Interviewer: A histidine sits on a strand near the start of our target, a stress-response A/B barrel domain-containing protein from Pseudomonadota, at a site lined mostly by helices.

The target sequence is: MIRHVVLIRFRSDMSEAQISAIFNELHELEGRLPGLRAITSGRSKSPEKMERGYMHGFVADFDDWDALQAYQDDLQHQNVGAKLVASAESGKEGILCFDIEVIDRAD

The starting minibinder, 80 residues long, is: NPDDADFDGMDDREFLRALYEFMDPQQRARFRRLFPSFFAGDEGAPFTEREQEQIELHRRILREFAAAGLSGILAALFYI

Predicted complex (target, then binder):
């Protein structure tokens, strides 16, 4: 399984309602794209307060790297991605992408 | 400078050529997946319906960013 983690520093003129609307568009991909398992999104409420301004984010889980590639190539996703970059502080520098292969830990 | 280019005056093949010229290797790899007909080697080869939808989306995004005065548009098209 591939876990796609995206953290965003939204511009200060973006409201929580505007941010939620963008994440709602992202959630519309669920059930449509083969191999996309789930998308979760939200604002950090971490008590450690180490976000470095990346206060919002989402996690998308995929069956494999091919499913992630299909997501990246999808027209609806590309439209949401453009909105994220336009809404981010400093454009793509306000977006942190992190992809991991989920490691099964035997204890 | 891709932010100064007149994309609206280009046909689809000219438009894609101009975008590709400004792309880094990661963007170009994705470009090859999105626009296989661009690399068919025959000028005037028709784009598929899927490729035409992608072209129209990219034209719209570039117009929206230009209207908003945003720079660095091409770097944004293929991330996230």
């Amino acid at each position: 399984m591939i876990r796609h983690v995206v953290l965003i520093r939204f511009r200060s003129d973006m409201s929580e309602a505007q941010i939620s609307a963008i994440f709602n568009e992202l959630h519309e991909l669920e059930g449509r794209l083969p191999g996309l398992r789930a998308i979760t999104s939200g604002r950090s409420k971490s008590p450690e307060k180490m976000e470095r301004g990346y206060m919002h984010g989402f996690v998308a889980d995929f069956d494999d790297w091919d499913a992630l590639q299909a997501y990246q190539d999808d027209l609806q996703h590309q439209n949401v991605g453009a909105k994220l970059v336009a809404s981010a502080e400093s454009g793509k520098e306000g977006i942190l992408c992190f992809d991991i292969e989920v490691i099964d830990r035997a204890d | 400078n891709p932010d100064d280019a007149d994309f609206d005056g280009m046909d689809d093949r000219e438009f894609l050529r101009a975008l590709y010229e400004f792309m880094d290797p990661q963007q170009r790899a994705r470009f090859r997946r999105l626009f296989p007909s661009f690399f068919a080697g025959d000028e005037g080869a028709p784009f598929t319906e899927r490729e035409q939808e992608q072209i129209e989306l990219h034209r719209r995004i570039l117009r929206e960013f230009a209207a908003a005065g945003l720079s660095g548009i091409l770097a944004a098209l293929f991330y996230i």

How is a candidate judged?

Designer: Against the parent, the best design so far, on which its substitutions are made. Every structure and every verdict on binding is computed, not measured.

Interviewer: The starting binder has no reliable placement on the target, so its F78, in helix 4, has no known partners. Does the F78L variant hold on more tightly?

Designer: Seemingly not; its predicted grip loosens, and the parent stays. The candidate cannot be placed either, so contacts offer no explanation.

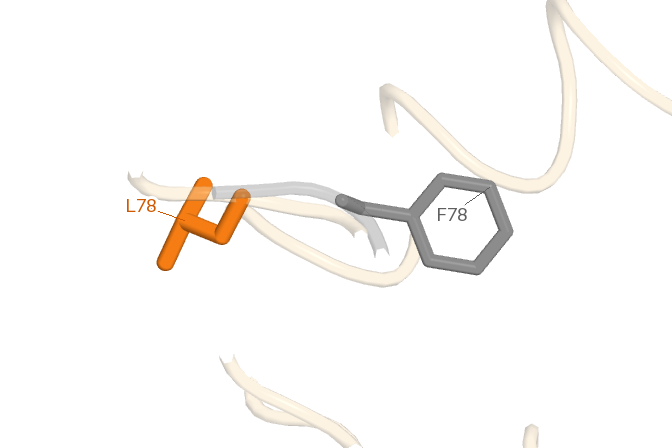
F78L in close-up, with the old side chain gray and the new one orange; target residues, wherever drawn, are blue. Throughout, dashed lines are the polar contacts of just the one model drawn; the text goes by what most predictions agree on, which may be fewer bonds.

Interviewer: Binder L34, in helix 2, also lacks assigned contacts. Does L34R make the association less stable?

Designer: No, it is predicted to become more stable, and this is the new parent. R34 forms a salt bridge with target D73 and a hydrogen bond to the backbone of target Q72. That pairing, impossible for leucine, probably helps settle the binder in one orientation.

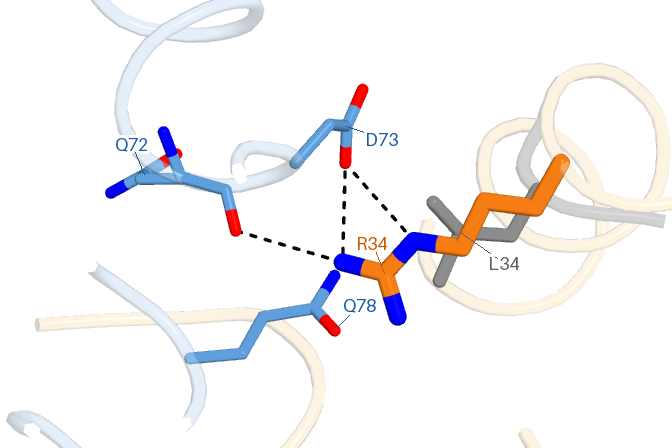
L34R with target Q72, D73 and Q78.

Interviewer: The binder's terminal I80 rests against target I95, while its backbone hydrogen-bonds to target H4, Y71 and H77. What would you anticipate from I80N?

Designer: A large decline in predicted binding, so I80 stays. No dependable pose remains. Asparagine has the same backbone atoms, but its polar side chain probably suits this hydrophobic spot poorly.

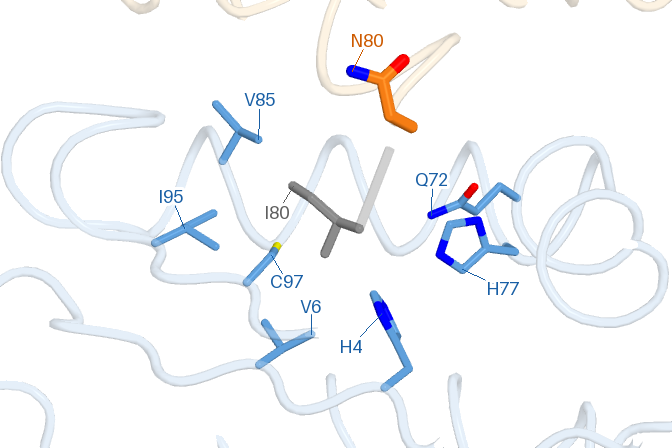
I80N laid onto the parent's pose, near target H4, H77 and I95.

Interviewer: A76, in binder helix 4, lies against target A82 and V85. Is A76F a help, a hindrance, or neither?

Designer: A major hindrance in the prediction, and it is dropped. The binding arrangement becomes uncertain, perhaps because a phenyl ring cannot fit where a methyl group lets the helices approach closely.

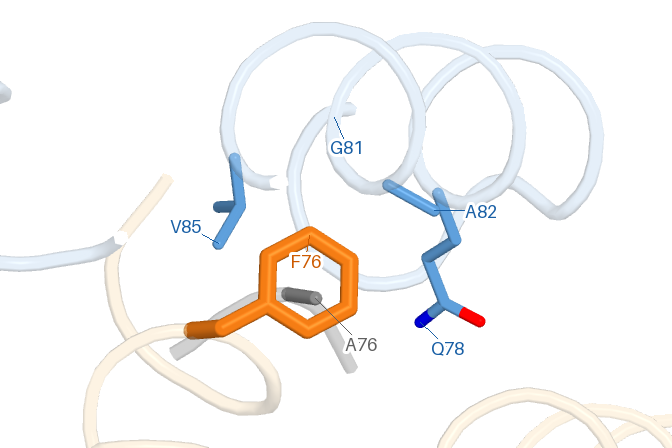
A76F with target G81, A82 and V85.

Interviewer: R33, in binder helix 2, touches and hydrogen-bonds to target Q69, and I61, in binder helix 3, meets target A82. Do R33H and I61F together tighten the hold?

Designer: Seemingly not; the modelled grip loosens greatly, and neither is kept. There is no trustworthy pose. Histidine may fall short of Q69, or phenylalanine may crowd A82, but the effects cannot be separated.

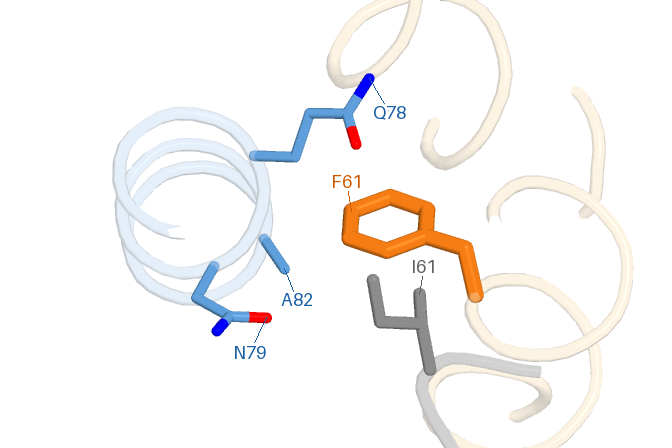
I61F with target Q78, N79 and A82.

Interviewer: Binder F78 now just grazes target Q72. Does F78M destabilize the association?

Designer: Yes, predicted stability falls sharply, so F78 remains. The candidate has no clear placement. So faint a contact does not explain this, though the ring might support the binder's own structure.

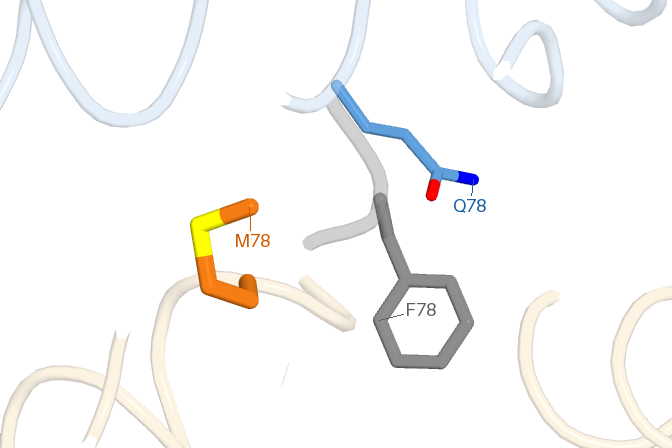
F78M laid onto the parent's pose, beside target Q78.

Interviewer: Back at binder I80, with its backbone bonds and its contact with target I95, what would you expect from I80M?

Designer: A steep computed decline, and the parent stands. Again the pose is unresolved. Since methionine and asparagine both fare badly, the site probably favors isoleucine's compact, branched shape as well as its hydrophobicity.

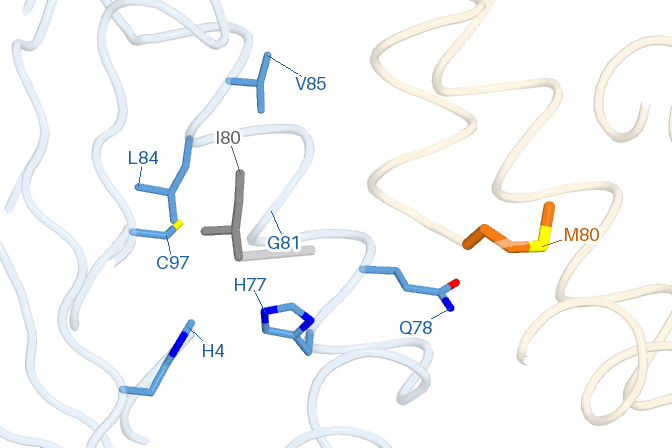
I80M laid onto the parent's pose, near target H4, H77, L84 and V85.

Interviewer: F65, in a binder loop, lies against target A82, V85 and A86. Your verdict on F65Y?

Designer: A predicted help, and it carries forward. Y65 covers target A82, K83 and A86. Elsewhere, binder I61 gains contact with target Q78, binder A76 with target G81, and binder S71 hydrogen-bonds to target K92. The hydroxyl may suit the patch's more polar edge while the ring preserves packing.

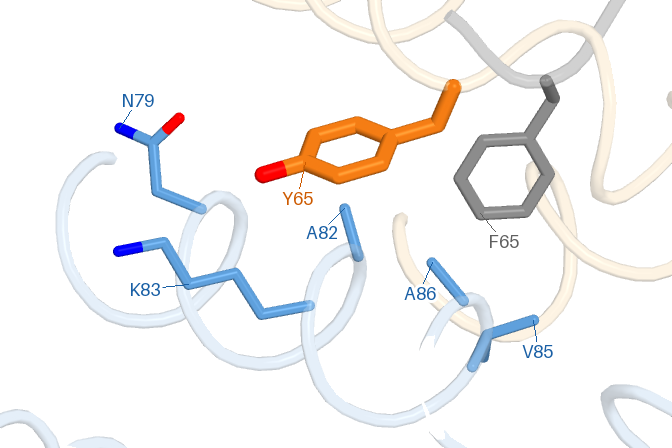
F65Y with target A82, K83, V85 and A86.

Interviewer: G72, in binder helix 4, only brushes target V85 and K92. Does the G72D variant hold on more tightly?

Designer: Seemingly yes, by the prediction, and it becomes the parent. D72 fits against target V85, G91 and K92 and hydrogen-bonds to the K92 backbone. It likely fills space that glycine leaves empty, with a charge that suits the nearby lysine.

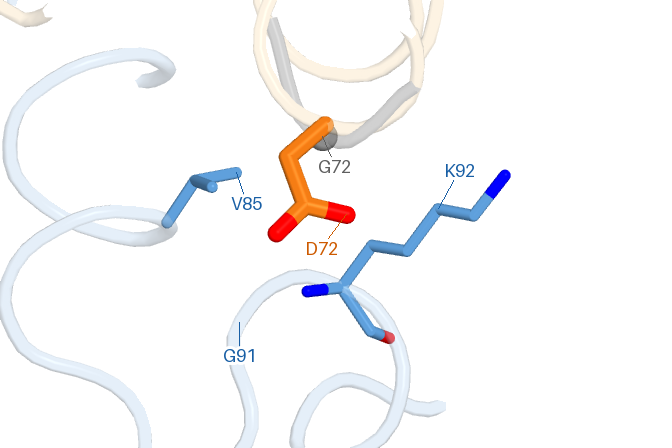
G72D with target V85, G91 and K92.

Interviewer: In this parent, binder I80 still engages target H4, Y71, H77 and I95. Does I80N make the association less stable here?

Designer: Yes, far less stable as modelled, and it is discarded. N80 merely skims target Q72. Binder R30 gains packing there, but binder R34 loses its Q72 bond and its packing against target D73, and binder I61 leaves target Q78. The terminal isoleucine appears to keep the wider interface aligned.

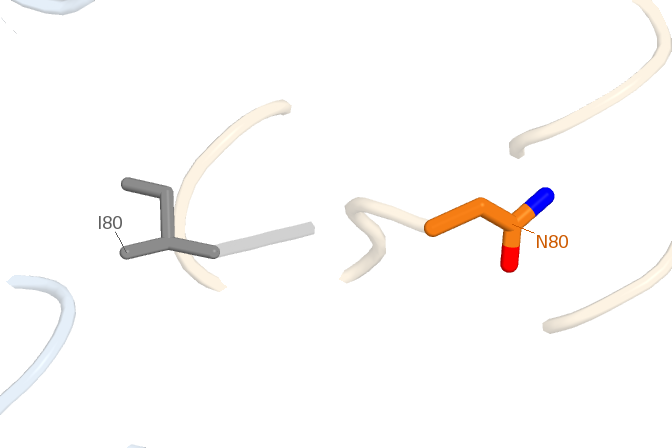
I80N, with the parent laid onto the candidate's pose.

Interviewer: S71, in binder helix 4, hydrogen-bonds to target K92. What do you anticipate from S71K?

Designer: A large predicted decline, so serine stays. K71 finds no lasting partner, and binder R34, I61 and D72 lose some packing, although binder E53 and Y65 gain contacts. In this parent, at least, a lysine facing target K92 may shift the binder through repulsion.

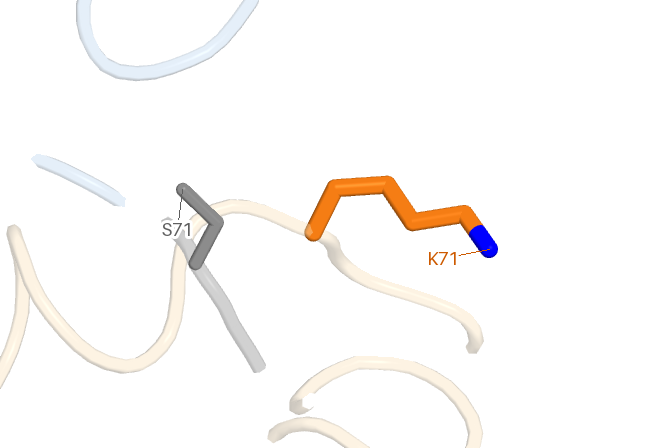
S71K, with the parent laid onto the candidate's pose.

Interviewer: Binder F78 still hardly reaches target Q72. Does F78Y help, hinder, or neither?

Designer: It greatly hinders predicted binding and is set aside. Y78 makes no consistent contact. Binder R33 gains a salt bridge to target D73, among other shifts, but binder R30 and S71 lose their hydrogen bonds. Leucine, methionine and tyrosine all trail phenylalanine, for reasons its direct contacts do not reveal.

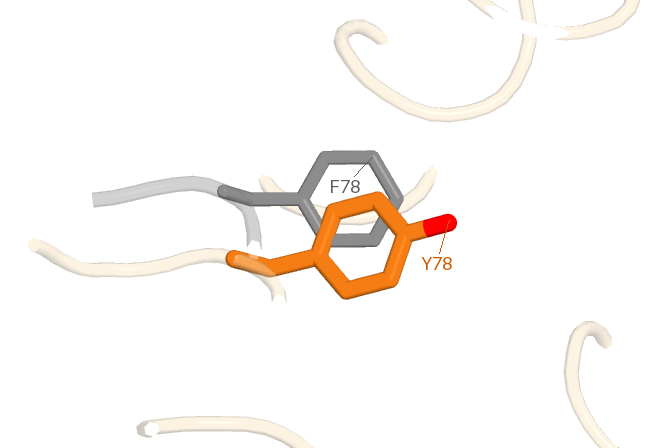
F78Y in close-up.

Interviewer: H58, in binder helix 3, grazes target Q78, and A68, in a binder loop, has no regular partner. Do H58Y and A68M together give a tighter hold?

Designer: Seemingly yes; the computed grip tightens, and both enter the parent. Y58 still only grazes Q78, while M68 settles on target V85 and A86. Binder Q54 loses a bond to the backbone of target D73, and binder I61 its packing on target Q78. Methionine's hydrophobic reach is a plausible contributor, but neither substitution can be credited alone.

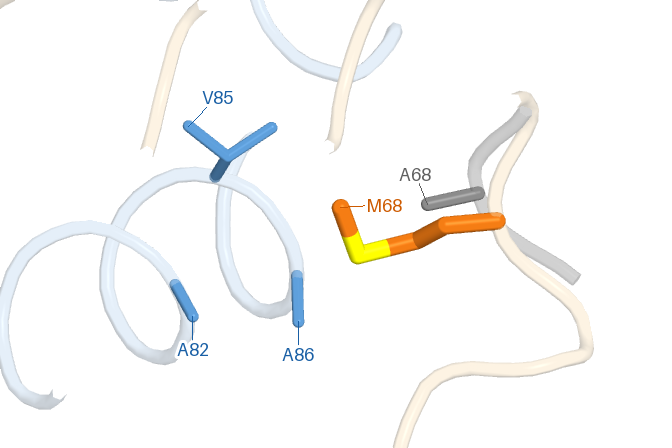
A68M with target A82, V85 and A86.

Interviewer: R30, in binder helix 2, hydrogen-bonds to target Q72. Does R30H make the association less stable?

Designer: No, predicted stability is about the same, and the parent is retained. H30 lightly touches target Q69, Q72 and D73. The lost bond probably adds little, as is common when water can replace a polar partner.

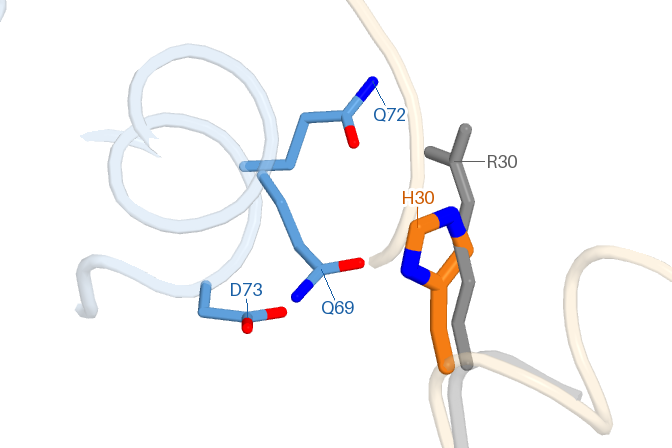
R30H with target Q69, Q72 and D73.

Interviewer: Binder R33 bonds to target Q69, and binder A76 nestles against target A82 and V85. What would you expect from R33M with A76L?

Designer: A severe decline in modelled binding, so both are dropped. No credible pose emerges. Crowding by leucine would fit the A76F result, but methionine also lacks arginine's hydrogen-bond donors, so either could be responsible.

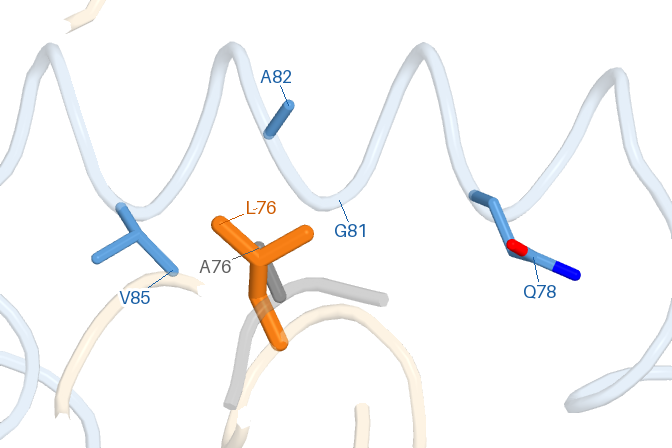
A76L with target G81, A82 and V85.

Interviewer: Binder Y65 spans target A82, K83 and A86. What is your verdict on Y65A?

Designer: A hindrance to predicted binding, and Y65 is kept. A65 has no sustained contact, suggesting that this position needs a large side chain to reach the target helix.

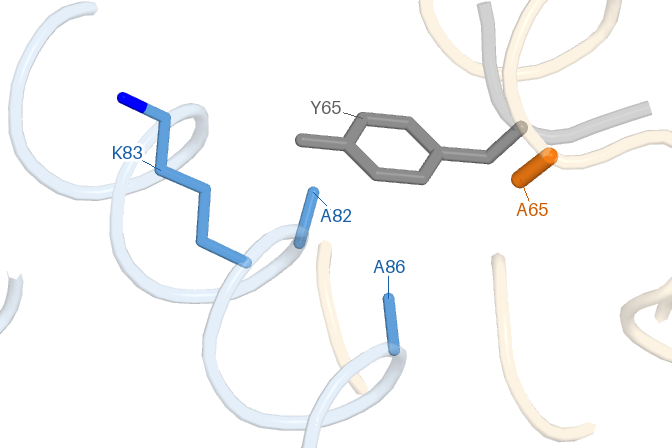
Y65A with target A82, K83 and A86.

Interviewer: Binder M68 covers target V85 and A86. Does the M68L variant hold on more tightly?

Designer: Seemingly not; its predicted grip stays similar, so M68 remains. L68 keeps only the A86 contact, and binder I80 loses its packing against target I95. Either hydrophobic side chain appears adequate here.

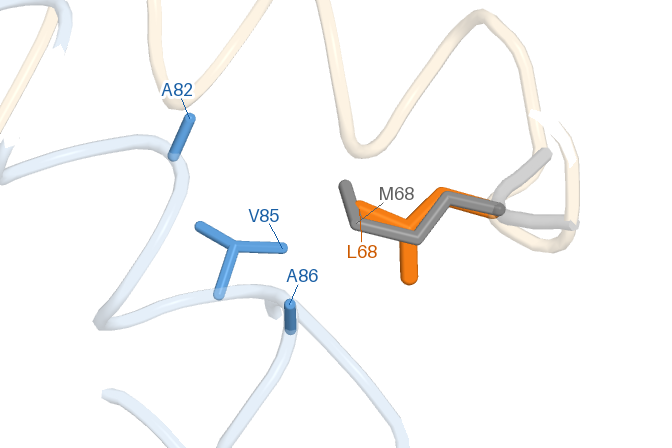
M68L with target A82, V85 and A86.

Interviewer: E53, in binder helix 3, brushes target L75, and binder S71 bonds to target K92. Does E53A with S71K destabilize the association?

Designer: No, computed stability is about the same, and the parent stays. A53 still brushes L75, and K71 just reaches K92. Lysine is thus tolerated here despite its earlier cost. E53A or the intervening H58Y and A68M may compensate, but the contacts do not settle which.

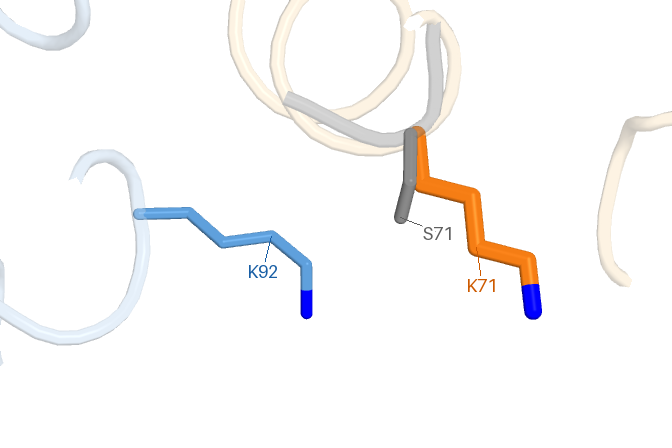
S71K with target K92.

Interviewer: Binder D72 sits against target V85, G91 and K92 and bonds to the K92 backbone. What would you anticipate from D72S?

Designer: A predicted decline, so D72 stays. S72 preserves the hydrogen bond but loses the packing. With glycine also behind aspartate, size or negative charge probably matters beyond that bond.

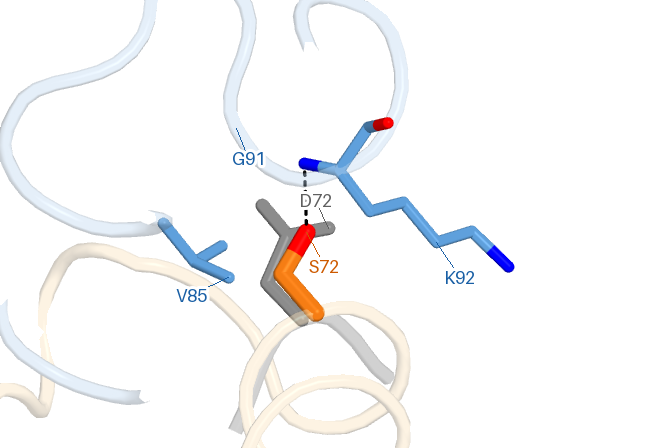
D72S with target V85, G91 and K92.

Interviewer: Which design comes out best overall?

Designer: The one carrying L34R, H58Y, F65Y, A68M and G72D. It is predicted to bind far better than the start, with a confidently modelled interface.

Its sequence is: NPDDADFDGMDDREFLRALYEFMDPQQRARFRRRFPSFFAGDEGAPFTEREQEQIELYRRILREYAAMGLSDILAALFYI

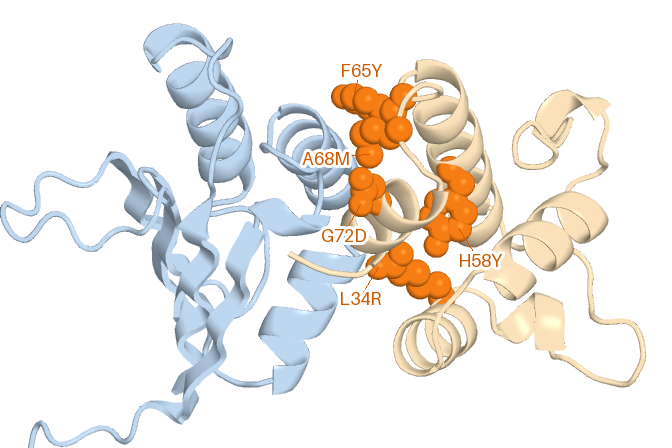
The final complex, with the target pale blue, the binder pale orange and side chains that differ from the start as orange spheres.

Interviewer: So what does this target want from a binder?

Designer: The predictions favor a terminal isoleucine at binder position 80, touching target I95 and offering its backbone to target H4 and Y71. They favor arginine at binder position 34 for target Q72 and D73, and aspartate at binder position 72 beside target G91 and K92. Along the target helix from A82 to A86, they favor a binder with tyrosine at 65, a small alanine at 76 and, less certainly, methionine or leucine at 68.

They argue against replacing binder I80 even with methionine, enlarging A76, or trimming Y65 or D72. Binder R33 and I61 are prudent to keep, though they change only in paired substitutions, and lysine at 71 is a risk that depends on context. Contacts alone are an imperfect guide: binder R30 gives up a hydrogen bond with little predicted effect, while binder F78 scarcely meets the target and tolerates none of the replacements tried.